Refining an antibody against a Trp-rich bacterial protein

The target is a TIGR02450 family Trp-rich protein from Gammaproteobacteria. Its site consists of several strands and neighboring loops, addressed here by an antibody Fv.

Target sequence: MNQINPKKLLNSKWTAVNPVKKELHFMVTDLLLNEDNEVGECTLEAIMTRRSKVINWQDLKNSAHWLQGWK

Starting antibody: VH: QVQLQESGPGLVKPSETLSLTCTVSGGSIDPNKYVWGWIRQPPGKGLEWIGSILNARYTLYNPSLKSRVTISVDTSKNQFSLKMNSMTAADTAVYYCARFIIENDTEPNKGPILALEYWGQGTLVTVSS VL: QSALTQPPSVSGAPGQRVAISCTGSSADPERYASVHWYQQLPRTAPKLLIYGNIYRPSGVPDRFSGSQSGTSASLVITGLQPEDEADYFCQSFDRSLEADVFGTGTKVTVL

Structure prediction before any mutation:
């Protein structure tokens, strides 16, 4: 499991373990707060293709799917 | 600060392979930090992006050139390179290497900005018999 | 390669305002990423002038500004100076082509 401090999540760098459509390297570009004013979702943007997706931020903890940094 | 310099032959015969190298000085190539690119400009004409590379392993190429272009990084030499096969007269151009800046936009939720901040001086490559 | 469309030339007298448009071929607002602008003096490499639609790198005078609206971007030069006579190129990322694309270029002439 990846260790994540949500206060450092914005601008963090990530690598997809099993890339879809050859999108390998990502940056967290936005945080979406839940009704308790805590981070709930975040926007990942693929650096090379500029496509984005919204995920539950806790999905990044799964090291079977995500590596921290651009690897 | 960081400086980029293209090197390679100024003259290439038709059908041959162009090989250019960009040497980075005043800083190191960090394969985990920057996107590096190649751009060309035919004499008197506009700019054309050739391709980009991140982390020494992920490349993106101009679709019109993709079948004949390879970009690679050699971190031990602090260099990155362009190979372009099957050169023709239409490939005569000034070739630039460059480094992209990567910033998240200071305006919230605008996504990353990748702009060509540092450019080499350019090298003219002429394709002629 | 698809290019972003710019006027071939614009001109103005010293002290005046000129504007350069940069327009993509698609009305889809999500096709293009942010727009960057480059100044190219004769026989030199391009120089980054504006990035992320509106930001000026250190050393670029504040008489240069950028904006974006819909599928079009603009570079504005106020207080036009003789040294602003150059070629100007816009650039963006075309998400549909997965390619960086440059504009057709605009020659600015100072009268």
């Amino acid at each position: 499991m990846n260790q994540i401090n949500p206060k450092k999540l914005l601008n963090s760098k990530w690598t997809a373990v099993n890339p879809v459509k050859k999108e390998l390297h990502f940056m967290v570009t936005d945080l979406l707060l839940n009704e308790d004013n805590e981070v709930g979702e975040c926007t990942l943007e693929a650096i090379m293709t500029r496509r984005s997706k919204v995920i539950n931020w806790q999905d990044l903890k799964n090291s079977a799917h995500w590596l921290q940094g651009w690897k | 600060q960081v400086q980029l310099q293209e090197s390679g032959p100024g003259l290439v015969k038709p059908s041959e392979t162009l090989s250019l190298t960009c040497t980075v000085s005043g800083g190191s190539i960090d394969p985990n930090k920057y996107v590096w690119g190649w751009i060309r400009q035919p004499p008197g004409k506009g700019l054309e992006w050739i391709g980009s590379i991140l982390n020494a392993r992920y490349t993106l190429y101009n679709p019109s050139l993709k079948s004949r272009v390879t970009i690679s990084v050699d971190t031990s030499k602090n260099q990155f390179s362009l190979k372009m096969n099957s050169m023709t007269a239409a490939d005569t151009a000034v070739y630039y290497c460059a480094r992209f800046i990567i910033e998240n936009d200071t305006e919230p939720n605008k996504g990353p900005i990748l702009a060509l901040e540092y450019w080499g001086q350019g090298t003219l490559v002429t394709v002629s018999s | 390669q698809s290019a972003l469309t710019q006027p071939p030339s614009v001109s103005g007298a010293p002290g005046q305002r000129v504007a350069i448009s940069c327009t993509g071929s698609s009305a889809d607002p999500e096709r293009y990423a942010s727009v960057h602008w480059y100044q190219q003096l004769p026989r030199t490499a391009p120089k980054l002038l504006i990035y992320g639609n509106i930001y000026r790198p250190s050393g670029v005078p504040d008489r240069f500004s950028g904006s974006q609206s819909g599928t079009s971007a603009s570079l504005v030069i106020t207080g036009l100076q003789p040294e602003d006579e150059a070629d100007y190129f816009c650039q963006s990322f075309d998400r549909s082509l997965e390619a960086d694309v440059f504009g057709t270029g605009t020659k600015v002439t100072v009268l």

Numbering runs sequentially along each chain. The starting model placed the heavy chain against target His25, Ile47, Met48 and Trp70, and the light chain against target Thr49, Arg50 and Arg51. All structures and binding effects are model predictions, and experiments might show otherwise. Each step was built on, and compared with, the best design so far, called the current lead.

Step 1. Heavy-chain Ile101→Leu changed a CDR-H3 residue with no stable target contact. What it produced was weaker predicted binding. Leucine made no contact either, but heavy-chain Leu54 lost target Ile47 and Trp70 as other contacts shifted. This position may support the loops indirectly. The starting design remained the lead.

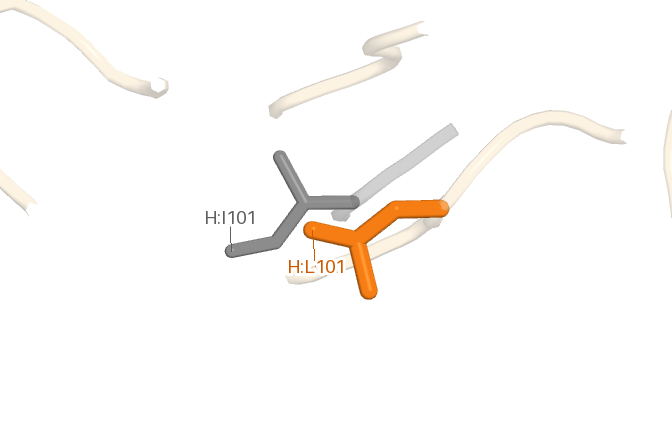
Heavy-chain Ile101→Leu, with the old side chain gray and the new one orange; target residues, blue in other close-ups, are too distant to appear. Each close-up shows one of several predicted models, with close polar atoms joined by dashes; the description keeps to bonds found in a majority of the models.

Step 2. Heavy-chain Leu54→Phe + Asn104→Leu came next. Leu54, in CDR-H2, packed against target His25, Ile47, Met48 and Trp70; Asn104, in CDR-H3, hydrogen-bonded to target Asn11 and the Thr29 backbone. Computed binding was about the same, and the lead stayed. Phe54 kept that packing except for Ile47, while Leu104 rested on target Asn11 and Met27. New packing may have offset the lost hydrogen bonds.

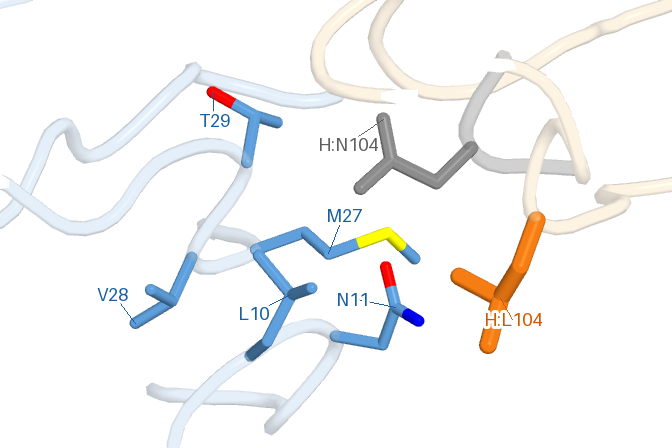
Heavy-chain Asn104→Leu with target Asn11, Met27 and Thr29.

Step 3. Heavy-chain Asn104→Ala + light-chain Arg95→Tyr altered the same asparagine and a CDR-L3 residue that lay against target Arg50 and hydrogen-bonded to its backbone. The predicted interaction was essentially unaffected, so neither edit was kept. Ala104 only packed against target Thr29. Tyr95 reproduced the arginine's contacts, suggesting that they did not require a positive charge.

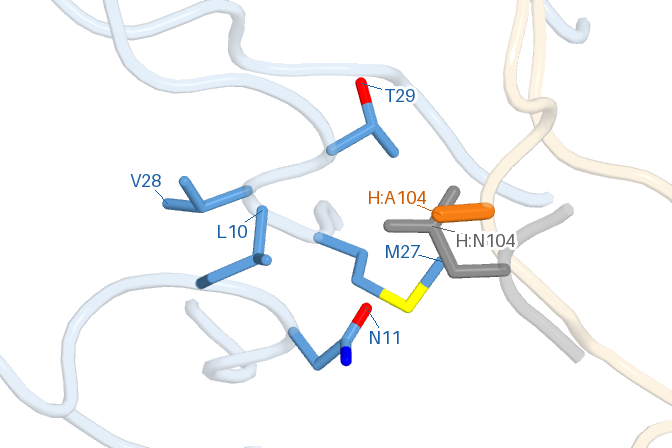
Heavy-chain Asn104→Ala beside target Asn11, Met27 and Thr29.

Step 4. This step combined heavy-chain Lys33→Arg + Arg57→Leu + light-chain Phe93→Leu. Lys33, in CDR-H1, grazed target Lys13 and Trp70; Arg57 hydrogen-bonded to the target Lys71 backbone; Phe93 packed against target Thr49 and Arg50. The modelled complex was far looser than the lead's and was dropped. Arg33 only brushed Trp70, Leu93 kept its predecessor's partners, and Leu57 lost contact. Losing the Lys71 bond plausibly contributed, though no edit was isolated.

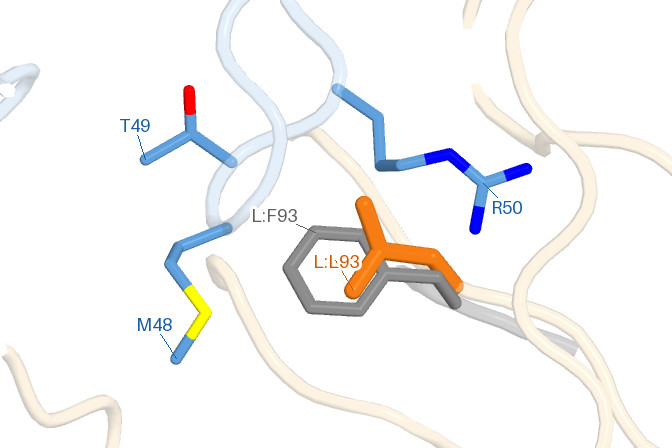
Light-chain Phe93→Leu with target Met48, Thr49 and Arg50.

Step 5. In heavy-chain Asn55→Asp + Leu60→Val + Asn109→Lys, the original Asn55 hydrogen-bonded to target His25 and the Trp70 and Lys71 backbone, Leu60 touched target Met48, and Asn109 was free. The computed call was neutral, leaving the lead unchanged. Asp55, whose carboxylate cannot donate hydrogen bonds, retained only packing against His25. Val60 still reached Met48, and Lys109 formed a salt bridge with target Asp30, perhaps compensating.

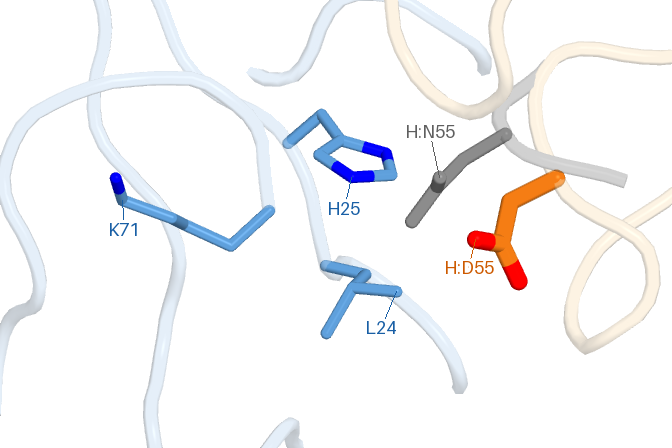
Heavy-chain Asn55→Asp near target Leu24, His25 and Lys71, with the old binder overlaid on the new pose.

Step 6. Light-chain Phe93→Trp + Arg95→Asp + Glu98→Gln reworked CDR-L3, where Phe93 and Arg95 lay against target Arg50 and Glu98 formed a salt bridge with target Arg51. The set was predicted to be detrimental and was discarded. Trp93 added a hydrogen bond to the target Thr49 backbone, but Asp95 lost Arg50 and neutral Gln98 offered Arg51 only a hydrogen bond. Those losses probably outweighed the gain.

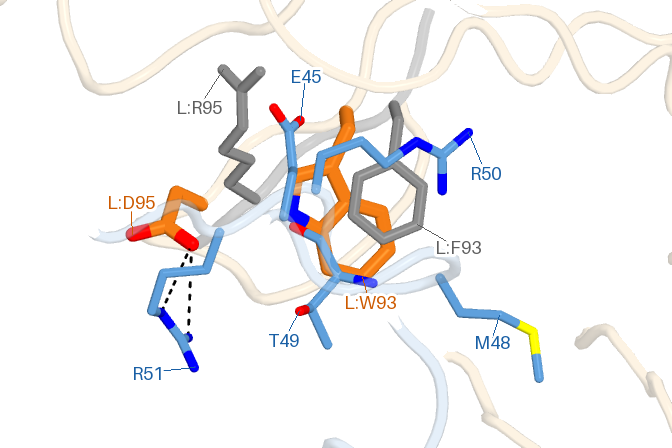
Light-chain Phe93→Trp + Arg95→Asp with target Thr49, Arg50 and Arg51.

Step 7. Heavy-chain Lys33→Asp + light-chain Asp100→Glu changed the lysine skirting target Lys13 and an acid paired with target Arg50. The result was tighter predicted binding, and this variant became the current lead. Asp33 formed a salt bridge with Lys13, while Glu100 preserved the one with Arg50. Replacing like charges with opposite ones is an appealing explanation, but the longer glutamate may also have helped.

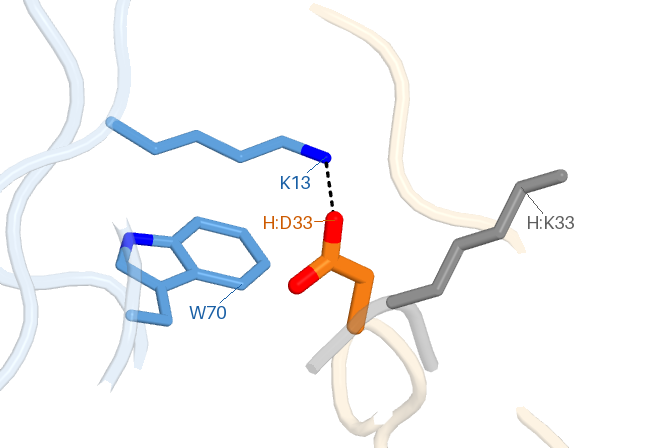
Heavy-chain Lys33→Asp with target Lys13 and Trp70.

Step 8. Heavy-chain Asn104→Thr edited, on its own, the residue bonded to target Asn11 and Thr29. Computed binding was weaker, and asparagine stayed. Thr104 lost those hydrogen bonds and packed against target Met27. Leucine and alanine had also lost them without a net penalty, so either their companion edits compensated or threonine's branched shape fitted poorly.

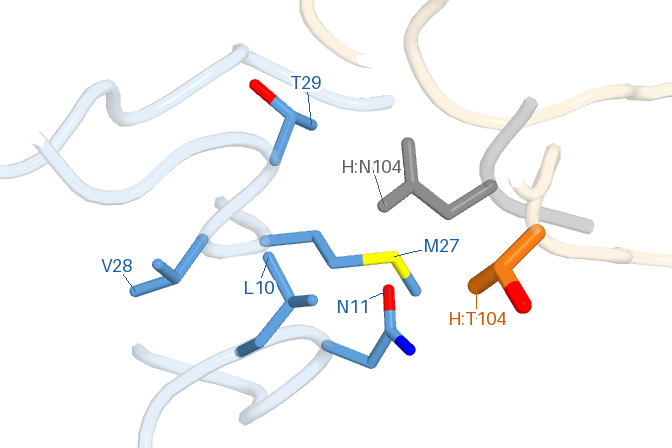
Heavy-chain Asn104→Thr near target Asn11, Met27 and Thr29.

Step 9. Heavy-chain Tyr58→Ile + Leu60→Tyr changed CDR-H2 residues that touched target Met48; Tyr58 also packed against target Lys22 and Glu23 and hydrogen-bonded to the Lys22 backbone. The predicted interaction suffered, so the lead stood. Ile58 contacted target Lys22 and Leu24, Tyr60 took over the backbone bond, and heavy-chain Asn55 stopped packing against target Lys71. These exchanges do not clearly explain the decline.

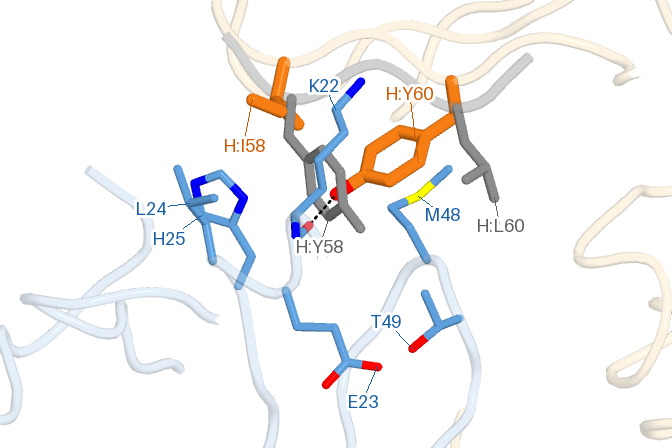
Heavy-chain Tyr58→Ile + Leu60→Tyr with target Lys22, Leu24 and Met48.

Step 10. Heavy-chain Pro112→Val replaced a CDR-H3 residue resting on target Thr29, Glu45 and Ile47. The modelled complex was tighter, making this the current lead. Val112 kept the Glu45 and Ile47 packing and hydrogen-bonded to Glu45 through its own backbone. Proline lacks a backbone NH, so supplying one while staying hydrophobic likely explains the gain.

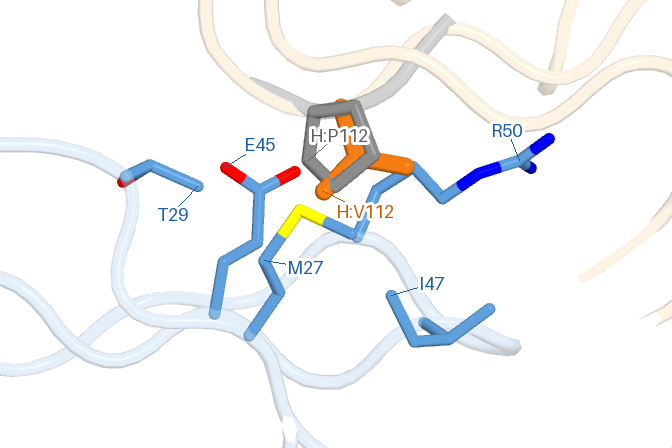
Heavy-chain Pro112→Val with target Thr29, Glu45 and Ile47.

Step 11. Next came heavy-chain Asn55→Asp + Val112→Arg + light-chain Phe93→Gln. The old residues contacted, respectively, the target's Trp70 backbone, Glu45 and Ile47, and Thr49 and Arg50. The computed call was strongly unfavorable, and the set was rejected. No reliable binding pose emerged, so new contacts could not be assigned. Making two hydrophobic positions polar may have hurt, but that is conjecture.

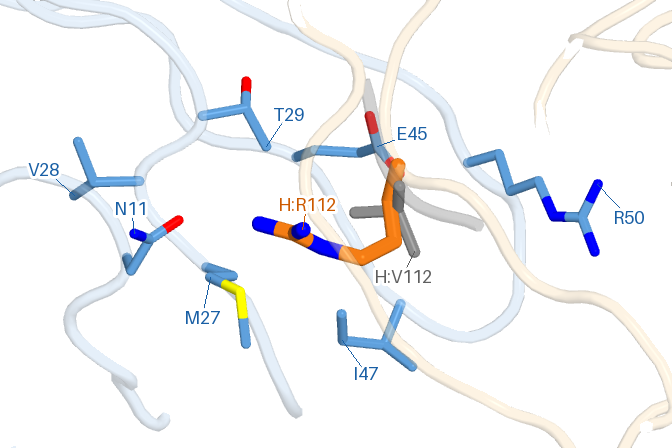
Heavy-chain Val112→Arg near target Glu45, Ile47 and Arg50.

Step 12. In heavy-chain Ser52→Ala + Tyr58→Ile + Val112→Ile, the original Ser52 grazed target Met48, Tyr58 engaged Lys22 and Met48, and Val112 engaged Glu45 and Ile47. The set was predicted to be neutral and was not kept. Ala52 remained marginal and Ile58 retained only Met48. Ile112 preserved valine's contacts and reached target Met27 and Thr29, possibly balancing that loss.

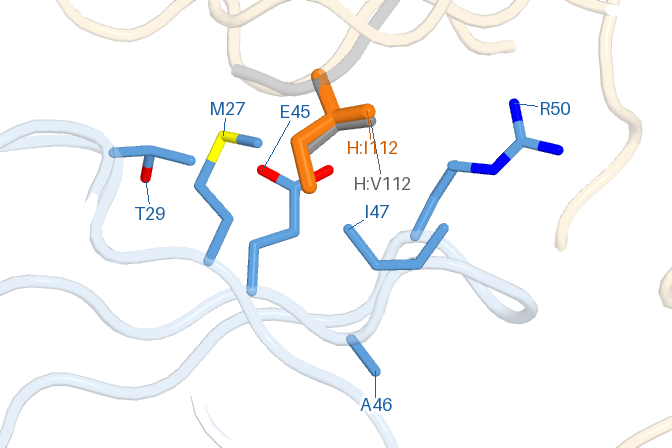
Heavy-chain Val112→Ile with target Met27, Thr29, Glu45 and Ile47.

Step 13. Heavy-chain Arg57→Tyr + Leu114→Asn changed the residue contacting target Leu24 and the Lys71 backbone, and a CDR-H3 residue packed against target Ile47 and Arg50. This produced weaker predicted binding, so the lead stayed. Tyr57 lost contact, Asn114 hardly reached its neighbors, and light-chain Glu100 lost its salt bridge to Arg50. Tyrosine probably lacked arginine's reach, and polar asparagine seemed a poor partner for Ile47.

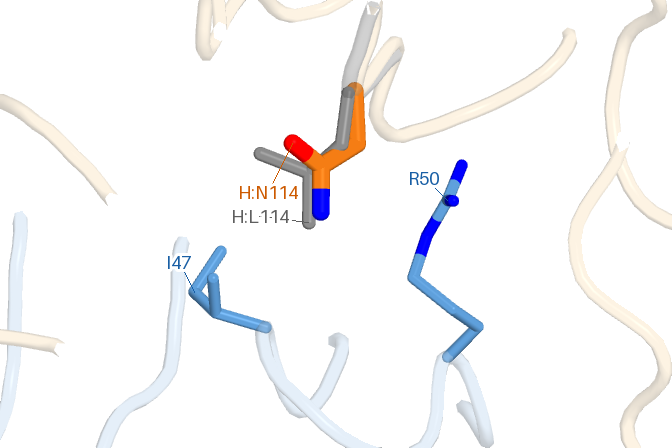
Heavy-chain Leu114→Asn with target Ile47 and Arg50.

Step 14. Heavy-chain Leu54→Ser + Tyr58→Arg + light-chain Phe93→Tyr altered the leucine amid target His25, Ile47, Met48 and Trp70, the tyrosine at Lys22, and the phenylalanine at Thr49 and Arg50. Computed binding was weaker, and nothing was retained. Ser54 merely brushed Met48, Arg58 touched only target Leu24, and Tyr93 added a bond to the Thr49 backbone. Lost hydrophobic bulk at position 54 was one likely cost.

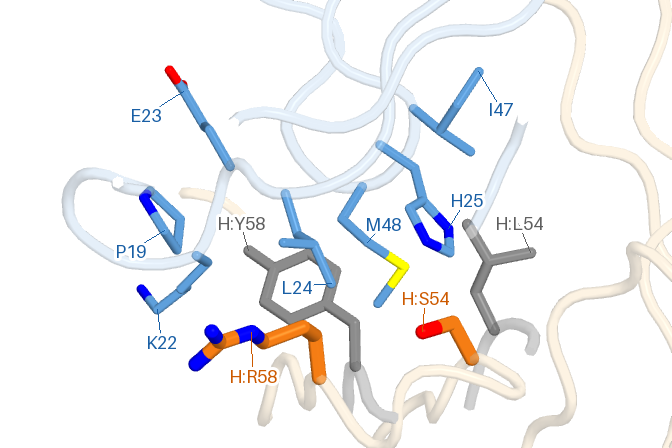
Heavy-chain Tyr58→Arg + Leu54→Ser with target Lys22, Leu24, His25 and Met48.

Step 15. Heavy-chain Ile53→Met changed a CDR-H2 residue in slight contact with target Met48. The predicted interaction was about the same, and isoleucine stayed. Met53 made no lasting contact. Heavy-chain Leu54 lost target Ile47 and Trp70, while heavy-chain Ile102 picked up Ile47; such shifts may have cancelled out.

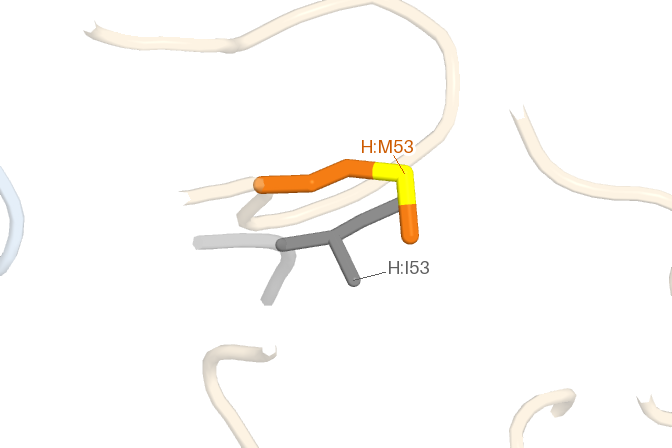
Heavy-chain Ile53→Met, with no target residue near enough to draw.

Step 16. Heavy-chain Asp30→Ser + Ala56→Gly + Tyr58→Asp changed two residues without stable contacts and the tyrosine engaging target Lys22 and Met48. The modelled complex was tighter and became the current lead. Ser30 and Gly56 stayed out of contact. Asp58 left Lys22, packed against target Leu24, His25 and Met48, and hydrogen-bonded to the side chain and backbone of His25. Those bonds plausibly helped, perhaps with glycine letting the loop adjust, but the contributions were not separated.

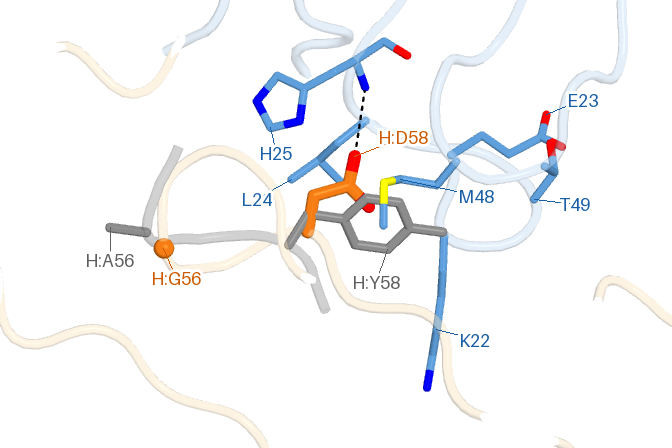
Heavy-chain Tyr58→Asp + Ala56→Gly with target Lys22, Leu24, His25 and Met48.

Step 17. In heavy-chain Asp33→Glu + light-chain Phe93→Leu + Arg95→Pro, the original Asp33 contacted target Lys13 and Trp70, Phe93 touched Thr49 and Arg50, and Arg95 bonded to the Arg50 backbone. The computed call was neutral, so the lead stayed. Glu33 kept the Lys13 salt bridge, Leu93 kept only Arg50, and Pro95 lost contact. The contacts do not explain why this cost so little, though Arg95 may have been dispensable.

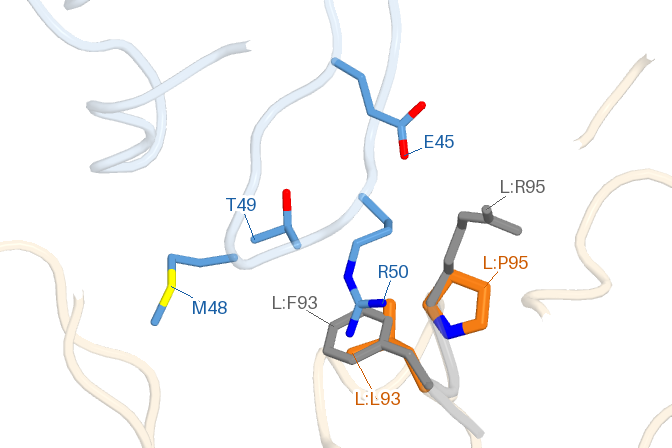
Light-chain Phe93→Leu + Arg95→Pro with target Thr49 and Arg50.

The best design came from step 16, with a confidently modelled interface and far better predicted binding than the start. It carried heavy-chain Asp30→Ser + Lys33→Asp + Ala56→Gly + Tyr58→Asp + Pro112→Val + light-chain Asp100→Glu.

Final antibody: VH: QVQLQESGPGLVKPSETLSLTCTVSGGSISPNDYVWGWIRQPPGKGLEWIGSILNGRDTLYNPSLKSRVTISVDTSKNQFSLKMNSMTAADTAVYYCARFIIENDTEPNKGVILALEYWGQGTLVTVSS VL: QSALTQPPSVSGAPGQRVAISCTGSSADPERYASVHWYQQLPRTAPKLLIYGNIYRPSGVPDRFSGSQSGTSASLVITGLQPEDEADYFCQSFDRSLEAEVFGTGTKVTVL

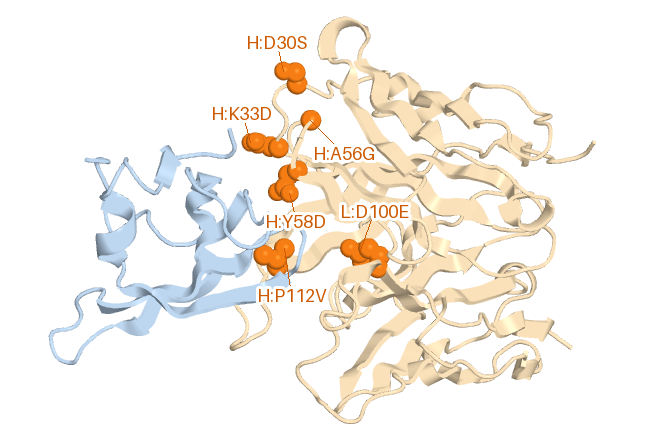
The final complex, with the target pale blue, the antibody pale orange and the changed side chains as orange spheres.

For this target, the predictions favor a hydrophobic center bordered by acids and hydrogen-bonding groups. Around target Ile47, Met48 and Trp70, they favor nonpolar side chains at heavy-chain 35, 54, 60, 102 and 114. Heavy-chain 112 suits valine, or possibly isoleucine, with a backbone NH available to target Glu45. The target's positive residues are best met by acids: heavy-chain 33 for Lys13, light-chain 98 for Arg51 and light-chain 100 for Arg50.

The favored polar contacts are heavy-chain Asp58 to target His25, heavy-chain Asn55 and Arg57 to the target Lys71 backbone, and heavy-chain Asn104 to target Asn11 and Thr29. Light-chain Phe93 covers target Thr49 and Arg50.

The predictions argue against leucine at heavy-chain 101 and threonine at 104. Less certainly, because the edits came in groups, they discourage replacing heavy-chain Arg57, putting polar side chains at heavy-chain 54, 112 or 114, placing a positive charge beside target Lys13, or neutralizing light-chain Glu98.